# Mutating a minibinder against an Lrp/AsnC family regulator

The target is an Lrp/AsnC family transcriptional regulator from Alphaproteobacteria.

Target sequence: MSSGNSREKRSLDRTDRSILALLQQDARLTNKEIARLVNLSPTPCLRRIGLLEEAGYVSRYKAVLDPAKLGFSIFAFLSLKRSRESSQADVARRIMEIPEVLSCHVVSGEFDLMAEVVARDMDDYARITLDHIAKMPGIYDLRSTFSIKALKVDGLLPIAREAGDAQG

Starting binder: NDEIEELLIAYRIFQQEMKEFLRFFKEMIDNGELSEEEYIRMYRALERYKEKYQRLKKEIEEALEQ

Predicted structure:
């Protein structure tokens, strides 16, 4: 097979969008179950799933876990400002290496980075932030905003509609 | 000096984080989100934050005496 990665040759059709929506809702669905739900036989369904994965529409599969049941009682948004002379790439890399950091974004506004951090309790949080991050080379400022109660997390992309239908 | 500047940055961060922790603690109490056990744990964590802050203040004083 040649290296003909299609960048524009194949747009998402209605069936592709249905497959992606099903995978977002329950990635444990078997190929046969997905095929039935989108009115395909198993072989063409498997091929479509493979193409969607190869094209990068599915970046990866993972289970969504309940942090509180697993002993992570603290969730915080951590805003970071790097020192003027530091490399943003180096600071970001160091932050991304921390296991308790679940996400990290370069953000607009007063701060440079915003991360989502989980911890088992406030002592654990202090270890991650005050004992580690606050003392990193290149960190000028750090501010925590604690989540009091999660109302909606891990929302699904609204892709069941055609792209034109979803425009606002 | 770079060492003293880094300590002062850490000190300022600890002060700011203490404010955020106190706000968080108060808000958790006001919203009824803490059991008695969780309250005690958070209160003890606040005391340990204060200890870290005082220790850092001492390090700064010692560095300035160099």
């Amino acid at each position: 097979m040649s290296s003909g990665n299609s960048r524009e040759k194949r747009s998402l059709d209605r069936t592709d969008r249905s497959i992606l929506a099903l995978l977002q809702q329950d990635a444990r669905l078997t190929n046969k179950e997905i095929a039935r739900l989108v009115n395909l036989s198993p072989t063409p369904c498997l091929r479509r799933i493979g193409l969607l994965e190869e094209a990068g529409y599915v970046s990866r599969y993972k289970a969504v876990l309940d942090p509180a049941k697993l002993g992570f009682s603290i969730f915080a948004f951590l805003s970071l400002k790097r020192s003027r002379e530091s490399s943003q790439a180096d600071v970001a890399r160091r932050i991304m290496e921390i296991p308790e950091v679940l996400s990290c974004h370069v953000v607009s506004g007063e701060f440079d980075l915003m991360a989502e951090v989980v911890a088992r309790d406030m002592d654990d949080y202090a270890r991650i932030t005050l004992d580690h991050i606050a003392k990193m080379p290149g960190i000028y400022d750090l501010r925590s905003t604690f989540s009091i109660k999660a109302l909606k997390v891990d929302g699904l992309l609204p892709i069941a509609r055609e792209a034109g239908d979803a425009q606002g | 000096n770079d060492e003293i500047e880094e300590l002062l940055i850490a000190y300022r961060i600890f002060q700011q984080e203490m404010k955020e922790f106190l706000r968080f603690f108060k808000e958790m109490i006001d919203n009824g989100e803490l059991s008695e056990e969780e309250y005690i744990r958070m209160y003890r964590a606040l005391e340990r934050y204060k200890e870290k802050y005082q220790r850092l203040k001492k390090e700064i004083e010692e560095a300035l005496e160099q």

All structures and binding effects described here are computed predictions, not experimental measurements.

## Round 1: R12E/Y49D

The starting binder is the first parent, the design a variant must beat. Its Arg12 forms a salt bridge with target Asp141 and hydrogen-bonds to the Tyr140 backbone, while its Tyr49 rests on target Ala126 and Leu130.

The predicted effect of R12E/Y49D on target engagement is a large reduction. No reliable bound structure emerges, and both mutations are dropped. Glu12 plausibly repels target Asp141, and Asp49 would put a charge beside nonpolar side chains, but either could be responsible.

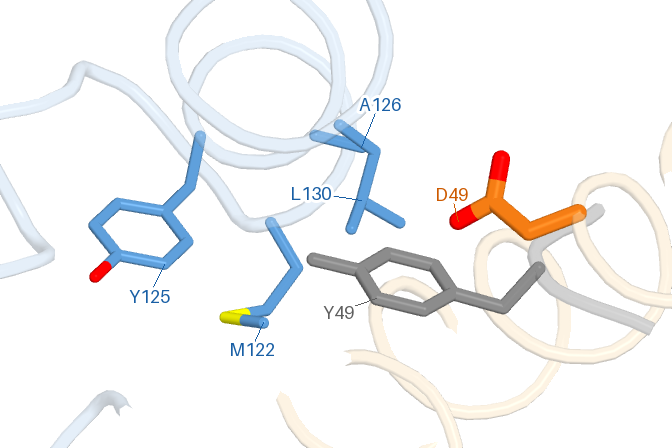
Y49D laid onto the parent's pose, with the old side chain gray, the new one orange, and target Met122, Tyr125, Ala126 and Leu130 blue. Throughout, dashed lines are the polar contacts of just the one model drawn; only those that persist from model to model count as bonds in the text.

## Round 2: K52R

Lys52, on the binder's second helix, pairs with target Asp131. It is changed to arginine, and the predicted outcome for binding is an improvement.

Arg52 keeps that salt bridge, reaches target Asp123 as well, and lies against Ala126 and Leu130, although binder Arg12 loses its packing against target Tyr140. Arginine's longer reach and broad charged tip probably suit this partly acidic, partly nonpolar helix. K52R is carried forward.

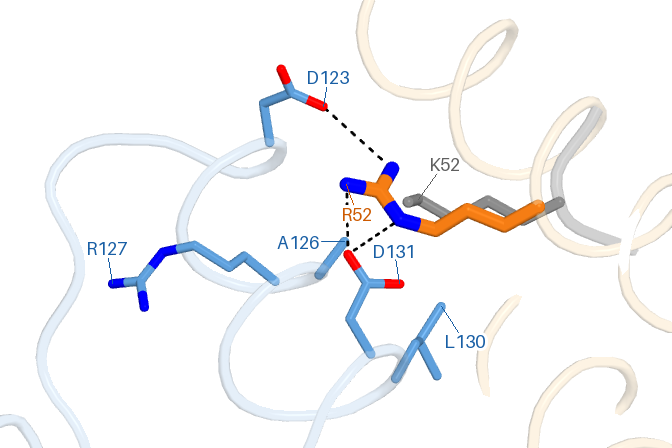
K52R with target Asp123, Ala126, Leu130 and Asp131.

## Round 3: F21M/M42F/Y49W

Binder Phe21 and Tyr49 both touch target Met122, which binder Met42 only grazes. The tyrosine also covers target Ala126 and Leu130.

In the prediction, this variant seems to bind about as strongly as the parent. All the new residues meet target Met122, and Trp49 hydrogen-bonds to its backbone and reaches target Tyr125. The added contacts bring no net benefit, perhaps because they only offset the loss of the Phe21 ring. The parent stays.

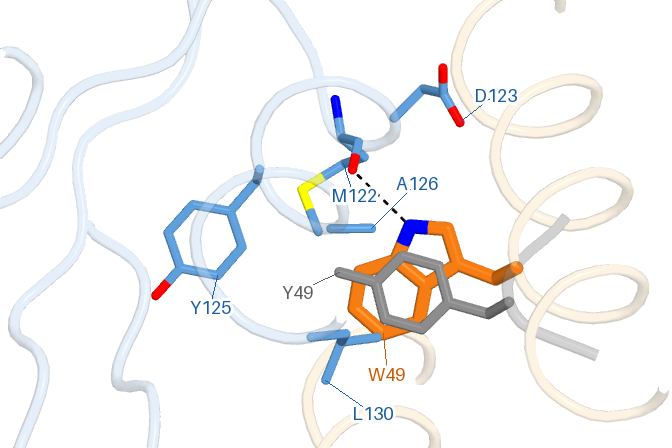
Y49W with target Met122, Tyr125, Ala126 and Leu130.

## Round 4: E5R/Q16R/Y49N

On the binder's first helix, Glu5 has no steady partner and Gln16 leans on target Arg143. On the second, Tyr49 covers target Met122, Ala126 and Leu130.

Modelled against the target, the variant shows a gain in affinity. Arg5 pairs with target Glu85, and Arg16 with target Asp141 despite the nearby positive charge of Arg143. Asn49 makes little contact, but binder Phe21 gains target Tyr125 and Ala126, and binder Phe14 gains target Lys135. The salt bridges and repacking may together outweigh the lost tyrosine. All three mutations join the parent.

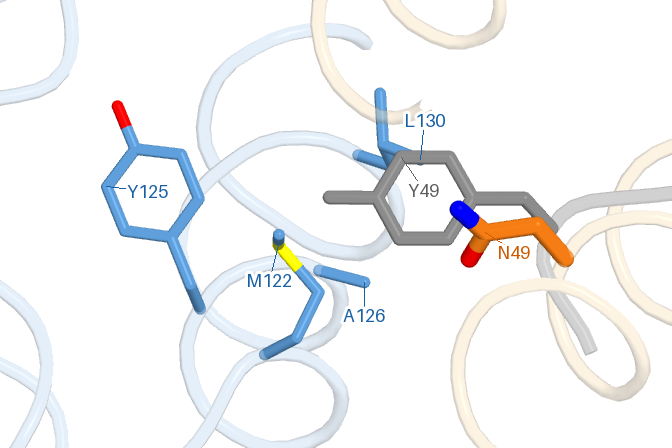
Y49N with target Met122, Tyr125, Ala126 and Leu130.

## Round 5: I13A/R16L/E27Q

Binder Ile13 nestles among target Ala134, Asp141 and Leu142. Binder Arg16 pairs with target Asp141, and binder Glu27 touches target Ile148.

Here is the prediction for this variant: it binds much worse. It cannot be placed on the target with confidence, and the parent stays. Alanine may leave a cavity, and leucine cannot form a salt bridge, though their effects are not separated.

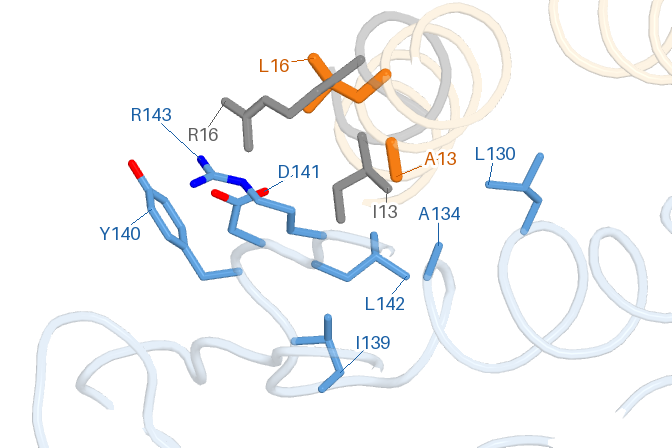
I13A/R16L with target Ala134, Asp141, Leu142 and Arg143.

## Round 6: R5W/R41Y/A45G

Binder Arg5 and Arg41 form salt bridges with target Glu85 and Asp121, respectively. Binder Ala45 sits against target Met122 and Asp123.

With R5W/R41Y/A45G on the binder, computed binding is down from the parent. Trp5 finds no lasting partner, while Tyr41 and Gly45 only brush the surface. Giving up charge pairs is a likely cost, and glycine may also loosen the helix. None is kept.

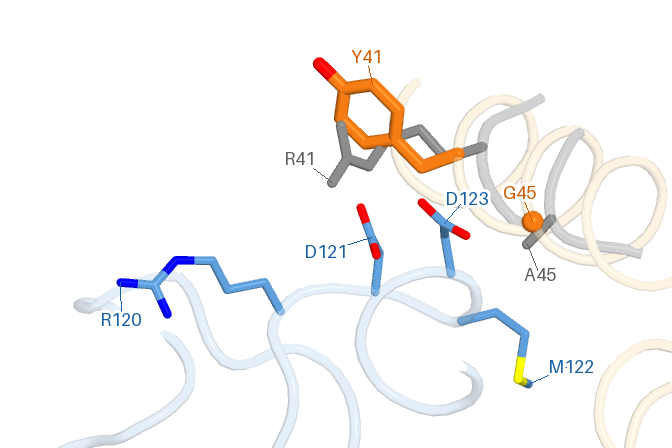
R41Y/A45G with target Asp121, Met122 and Asp123.

## Round 7: F14V/R16Q/M28A

Binder Phe14 lies against target Leu130 and Lys135, binder Arg16 pairs with target Asp141, and binder Met28 touches target Ile148.

The expected effect on target engagement is a reduction. Val14 retains only target Leu130, Ala28 loses contact, and Gln16 trades the salt bridge for a hydrogen bond to the target's Ser144 backbone, a bond that binder Glu17 gives up. The shorter side chains probably cover the surface less well. The parent stands.

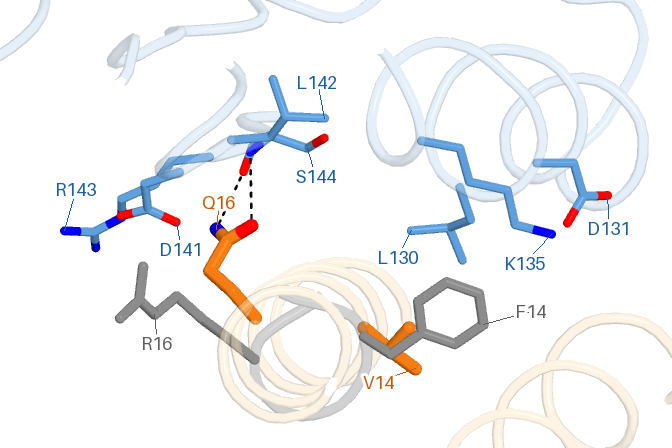
F14V/R16Q with target Leu130, Lys135, Asp141 and Ser144.

## Round 8: E17Q/R48N

Binder Glu17 hydrogen-bonds to target Ser144 and touches Leu130, Leu142 and Arg143. Binder Arg48 pairs with target Asp123. Both become neutral amides, and the modelled outcome for binding is a decline.

Gln17 leaves the target strand for Tyr125 and Thr129 on the target helix, and binder Glu20 takes over the bond to target Ser144's backbone. Asn48 holds target Asp123 with a hydrogen bond, which may be a poor substitute for a salt bridge. Neither mutation is kept.

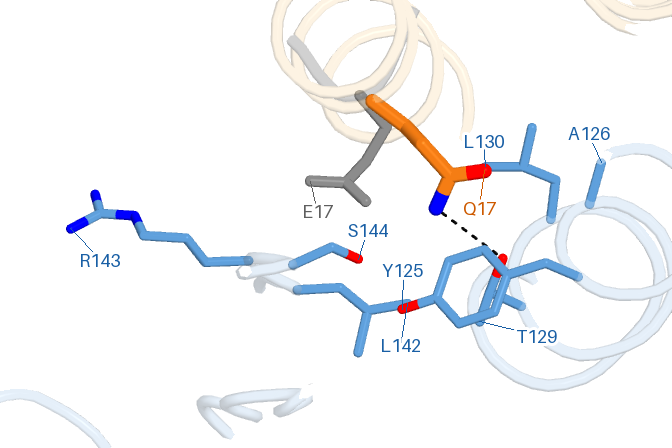
E17Q with target Tyr125, Thr129, Leu130 and Ser144.

## Round 9: I9F/F24I

Binder Ile9 rests on target Tyr140, and binder Phe24 fills a hydrophobic patch made of target Ile74, Met122, Phe146 and Ile148.

It seems from the prediction that I9F/F24I binds far less strongly than the parent. With no dependable structure, the cause is uncertain: isoleucine may fail to span the patch, or Phe9 may crowd target Tyr140. The parent stays.

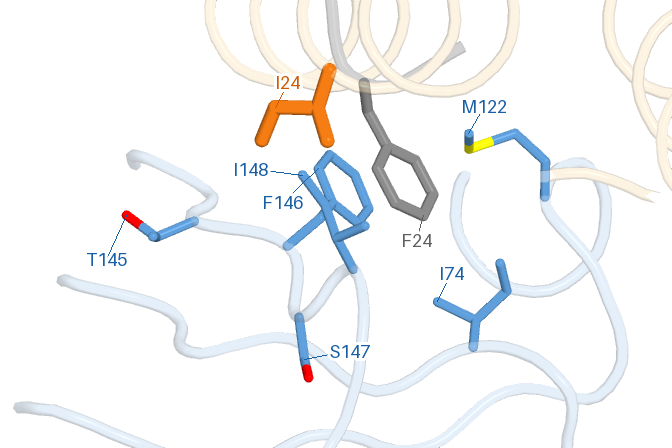
F24I laid onto the parent's pose, with target Ile74, Met122, Phe146 and Ile148.

## Round 10: F14V/E17H

Binder Phe14 contacts target Leu130 and Lys135, while binder Glu17 hydrogen-bonds to target Ser144.

Assessed against the target, the variant shows a predicted loss in affinity. Val14 hardly reaches target Leu130, and His17 settles on target Tyr125 and Leu130 without hydrogen bonds. Binder Phe21 also loses much of its contact with that helix. Thinner packing around target Leu130 is a plausible cause, and the pair is discarded.

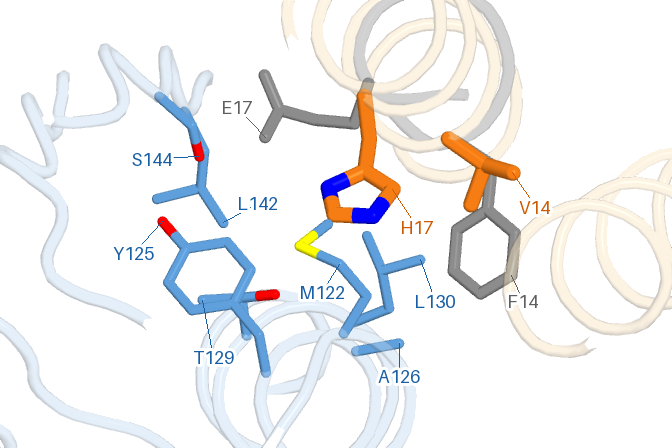
F14V/E17H with target Tyr125, Leu130 and Ser144.

## Round 11: E17Q/E27K

Binder Glu17 bonds to target Ser144, and binder Glu27 lies against target Ile148.

Here is how the variant fares: it is predicted to bind much worse. Gln17 hydrogen-bonds to target Thr129 and Ser144, and Lys27 still touches target Ile148, but binder Arg12 loses its salt bridge to target Asp141, and binder Phe14 and Phe21 lose some packing. These shifts do not fully explain so large a drop. The parent is unchanged.

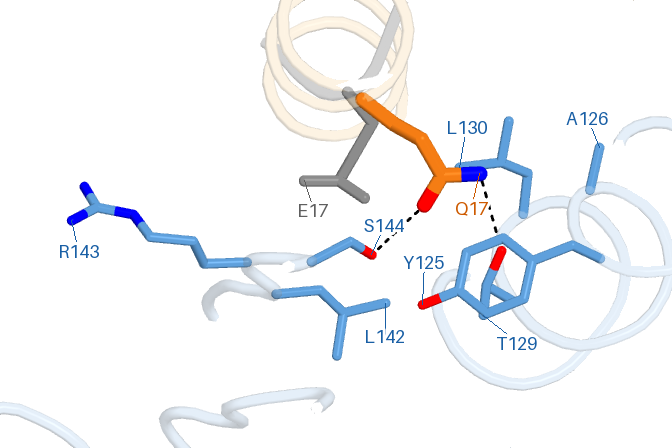
E17Q with target Tyr125, Thr129, Leu142 and Ser144.

## Round 12: R16Q/F21L

Binder Arg16 pairs with target Asp141, and binder Phe21 spreads across target Met122, Tyr125, Ala126, Leu130 and Phe146.

With R16Q/F21L on the binder, predicted binding is sharply down. No convincing complex forms, and the pair is dropped. R16Q still allowed a bound structure in round 7, so leucine may fit position 21 poorly, although the accompanying mutations differ.

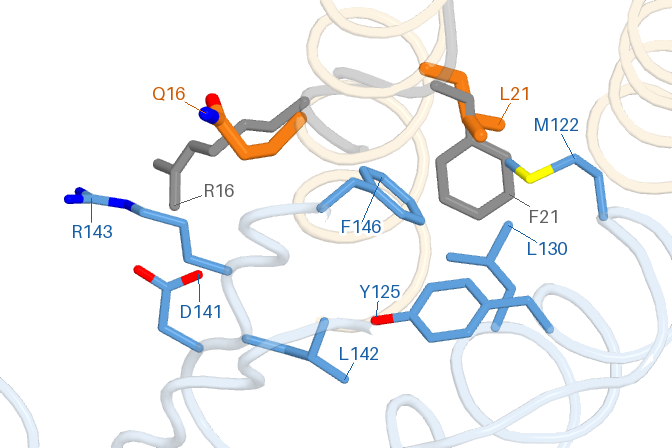
R16Q/F21L with target Met122, Tyr125, Asp141 and Phe146.

## Round 13: A10F/F14I

Binder Ala10 only skims target Ala134 and Lys135. One helical turn along, Phe14 covers target Leu130 and Lys135.

The computed effect on target engagement is a large reduction. Phe10 reaches target Leu130, Ala134 and Lys135, but Ile14 keeps only Leu130, and binder Arg52 loses target Asp123 and Ala126. As with valine, a beta-branched residue at position 14 may replace the ring poorly, though neither is tested alone. The parent stays.

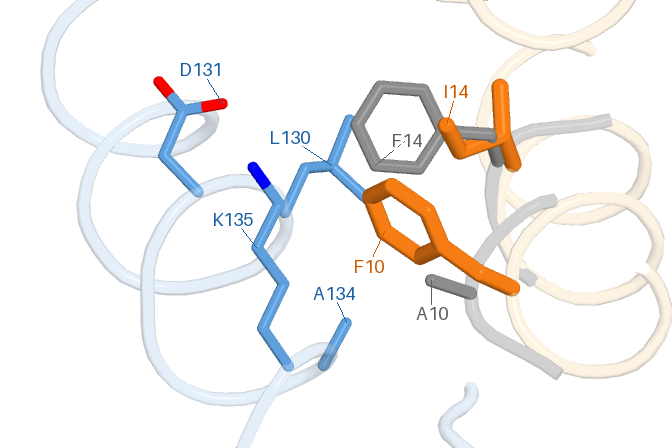
A10F/F14I with target Leu130, Ala134 and Lys135.

## Round 14: F21T

Binder Phe21 touches target Met122, Tyr125, Ala126, Leu130 and Phe146. It alone is changed, to threonine, and the expected outcome for binding is a decline.

Thr21 retains only target Met122. A small polar side chain probably cannot cover this broad hydrophobic surface, whereas the longer, nonpolar methionine was tolerated within the round 3 combination. Phe21 remains.

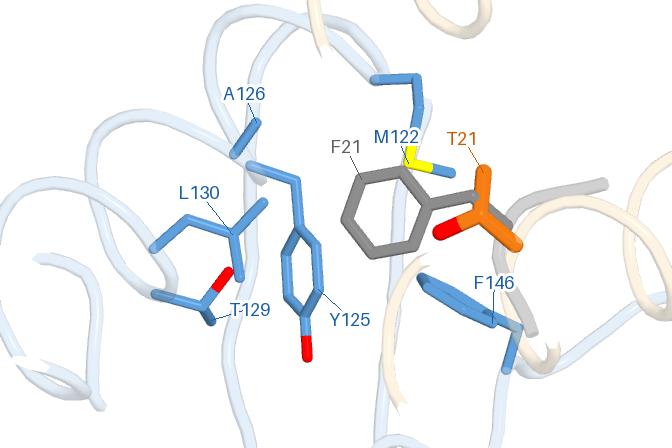
F21T with target Met122, Tyr125, Leu130 and Phe146.

## Round 15: E6F/R16F

Binder Glu6 grazes target Pro137, and binder Arg16 pairs with target Asp141 while lying along Arg143.

As modelled, E6F/R16F seems to bind far more weakly than the parent. Its position on the target is unresolved, and it is discarded. Leucine, glutamine and phenylalanine replacements of Arg16 all accompany losses, suggesting that its salt bridge matters, though each comes with other mutations.

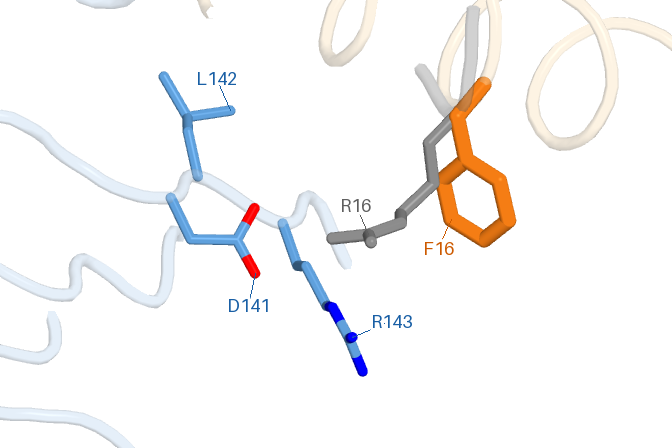
R16F laid onto the parent's pose, with target Asp141, Leu142 and Arg143.

## Round 16: E17F/L22A

Binder Glu17 hydrogen-bonds to target Ser144 while lying against Leu130 and Leu142. Binder Leu22 has no regular contact with the target.

Modelled against the target, this variant gains affinity. Phe17 covers target Met122, Tyr125, Ala126 and Leu130, partly taking over from binder Phe21, and binder Arg16 adds a hydrogen bond to the target's Leu142 backbone. A nonpolar ring probably suits this surface better than glutamate, glutamine or histidine. Ala22 stays out of contact, though an indirect contribution is possible. Both mutations are carried forward.

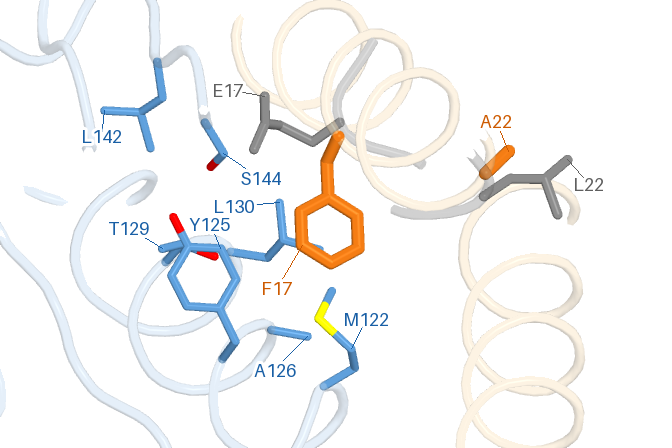
E17F/L22A with target Met122, Tyr125, Ala126 and Leu130.

## Round 17: I9K/A10Y

Binder Ile9 rests on target Tyr140, while binder Ala10 now has no steady partner.

Here is the prediction for I9K/A10Y: it binds better. Lys9 still lies along target Tyr140 and adds a hydrogen bond to the Ile139 backbone. Tyr10 covers target Leu130, Ala134 and Lys135 and bonds to the Leu130 backbone. Each combines a nonpolar body with a polar tip, which may explain their joint benefit. Unlike in round 13, the ring at position 10 carries a hydroxyl and keeps Phe14 beside it. Both mutations are kept.

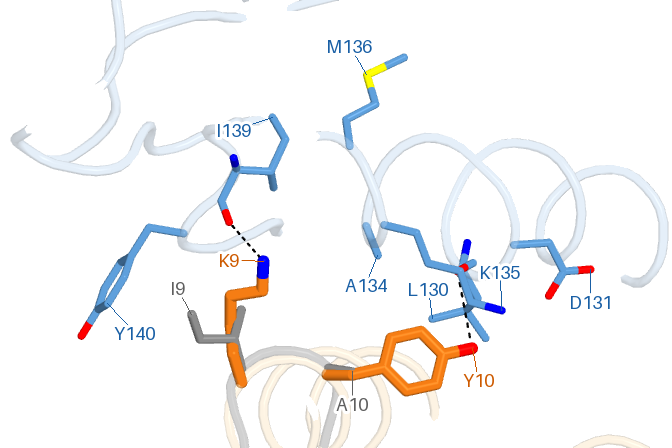
I9K/A10Y with target Leu130, Ala134, Lys135, Ile139 and Tyr140.

## What this target wants from a binder

The best design carries E5R/I9K/A10Y/Q16R/E17F/L22A/Y49N/K52R. It is predicted to bind far better than the start, with a confidently modelled interface.

Final binder: NDEIRELLKYYRIFQRFMKEFARFFKEMIDNGELSEEEYIRMYRALERNKERYQRLKKEIEEALEQ

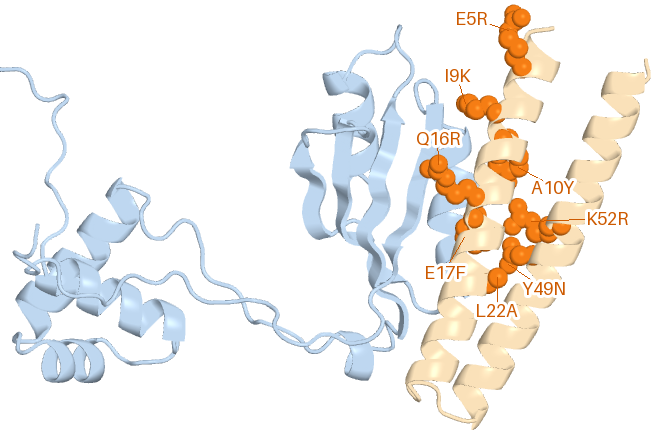
The whole final complex, with the target pale blue, the binder pale orange and side chains that differ from the start as orange spheres.

The predictions favor an interface carried mainly by the binder's first helix, with large hydrophobic side chains at its center. Binder Phe14, Phe17 and Phe21 cover the target helix from Met122 to Leu130. Binder Ile13 fits against target Ala134 and Leu142, and binder Phe24 fills the patch around target Phe146. At binder positions 9 and 10, lysine and tyrosine are favored together, both packing while reaching the target's backbone.

Around this core, the predictions favor arginines facing the target's acids: binder Arg12 and Arg16 at target Asp141, and second-helix Arg48 and Arg52 at target Asp123 and Asp131.

They disfavor removing those charges, shrinking the core side chains to small or beta-branched ones, and placing glutamine or histidine at position 17. Extra bulk alone does not ensure a predicted gain. Only K52R and F21T are tested singly, so the other preferences are inferred from combinations.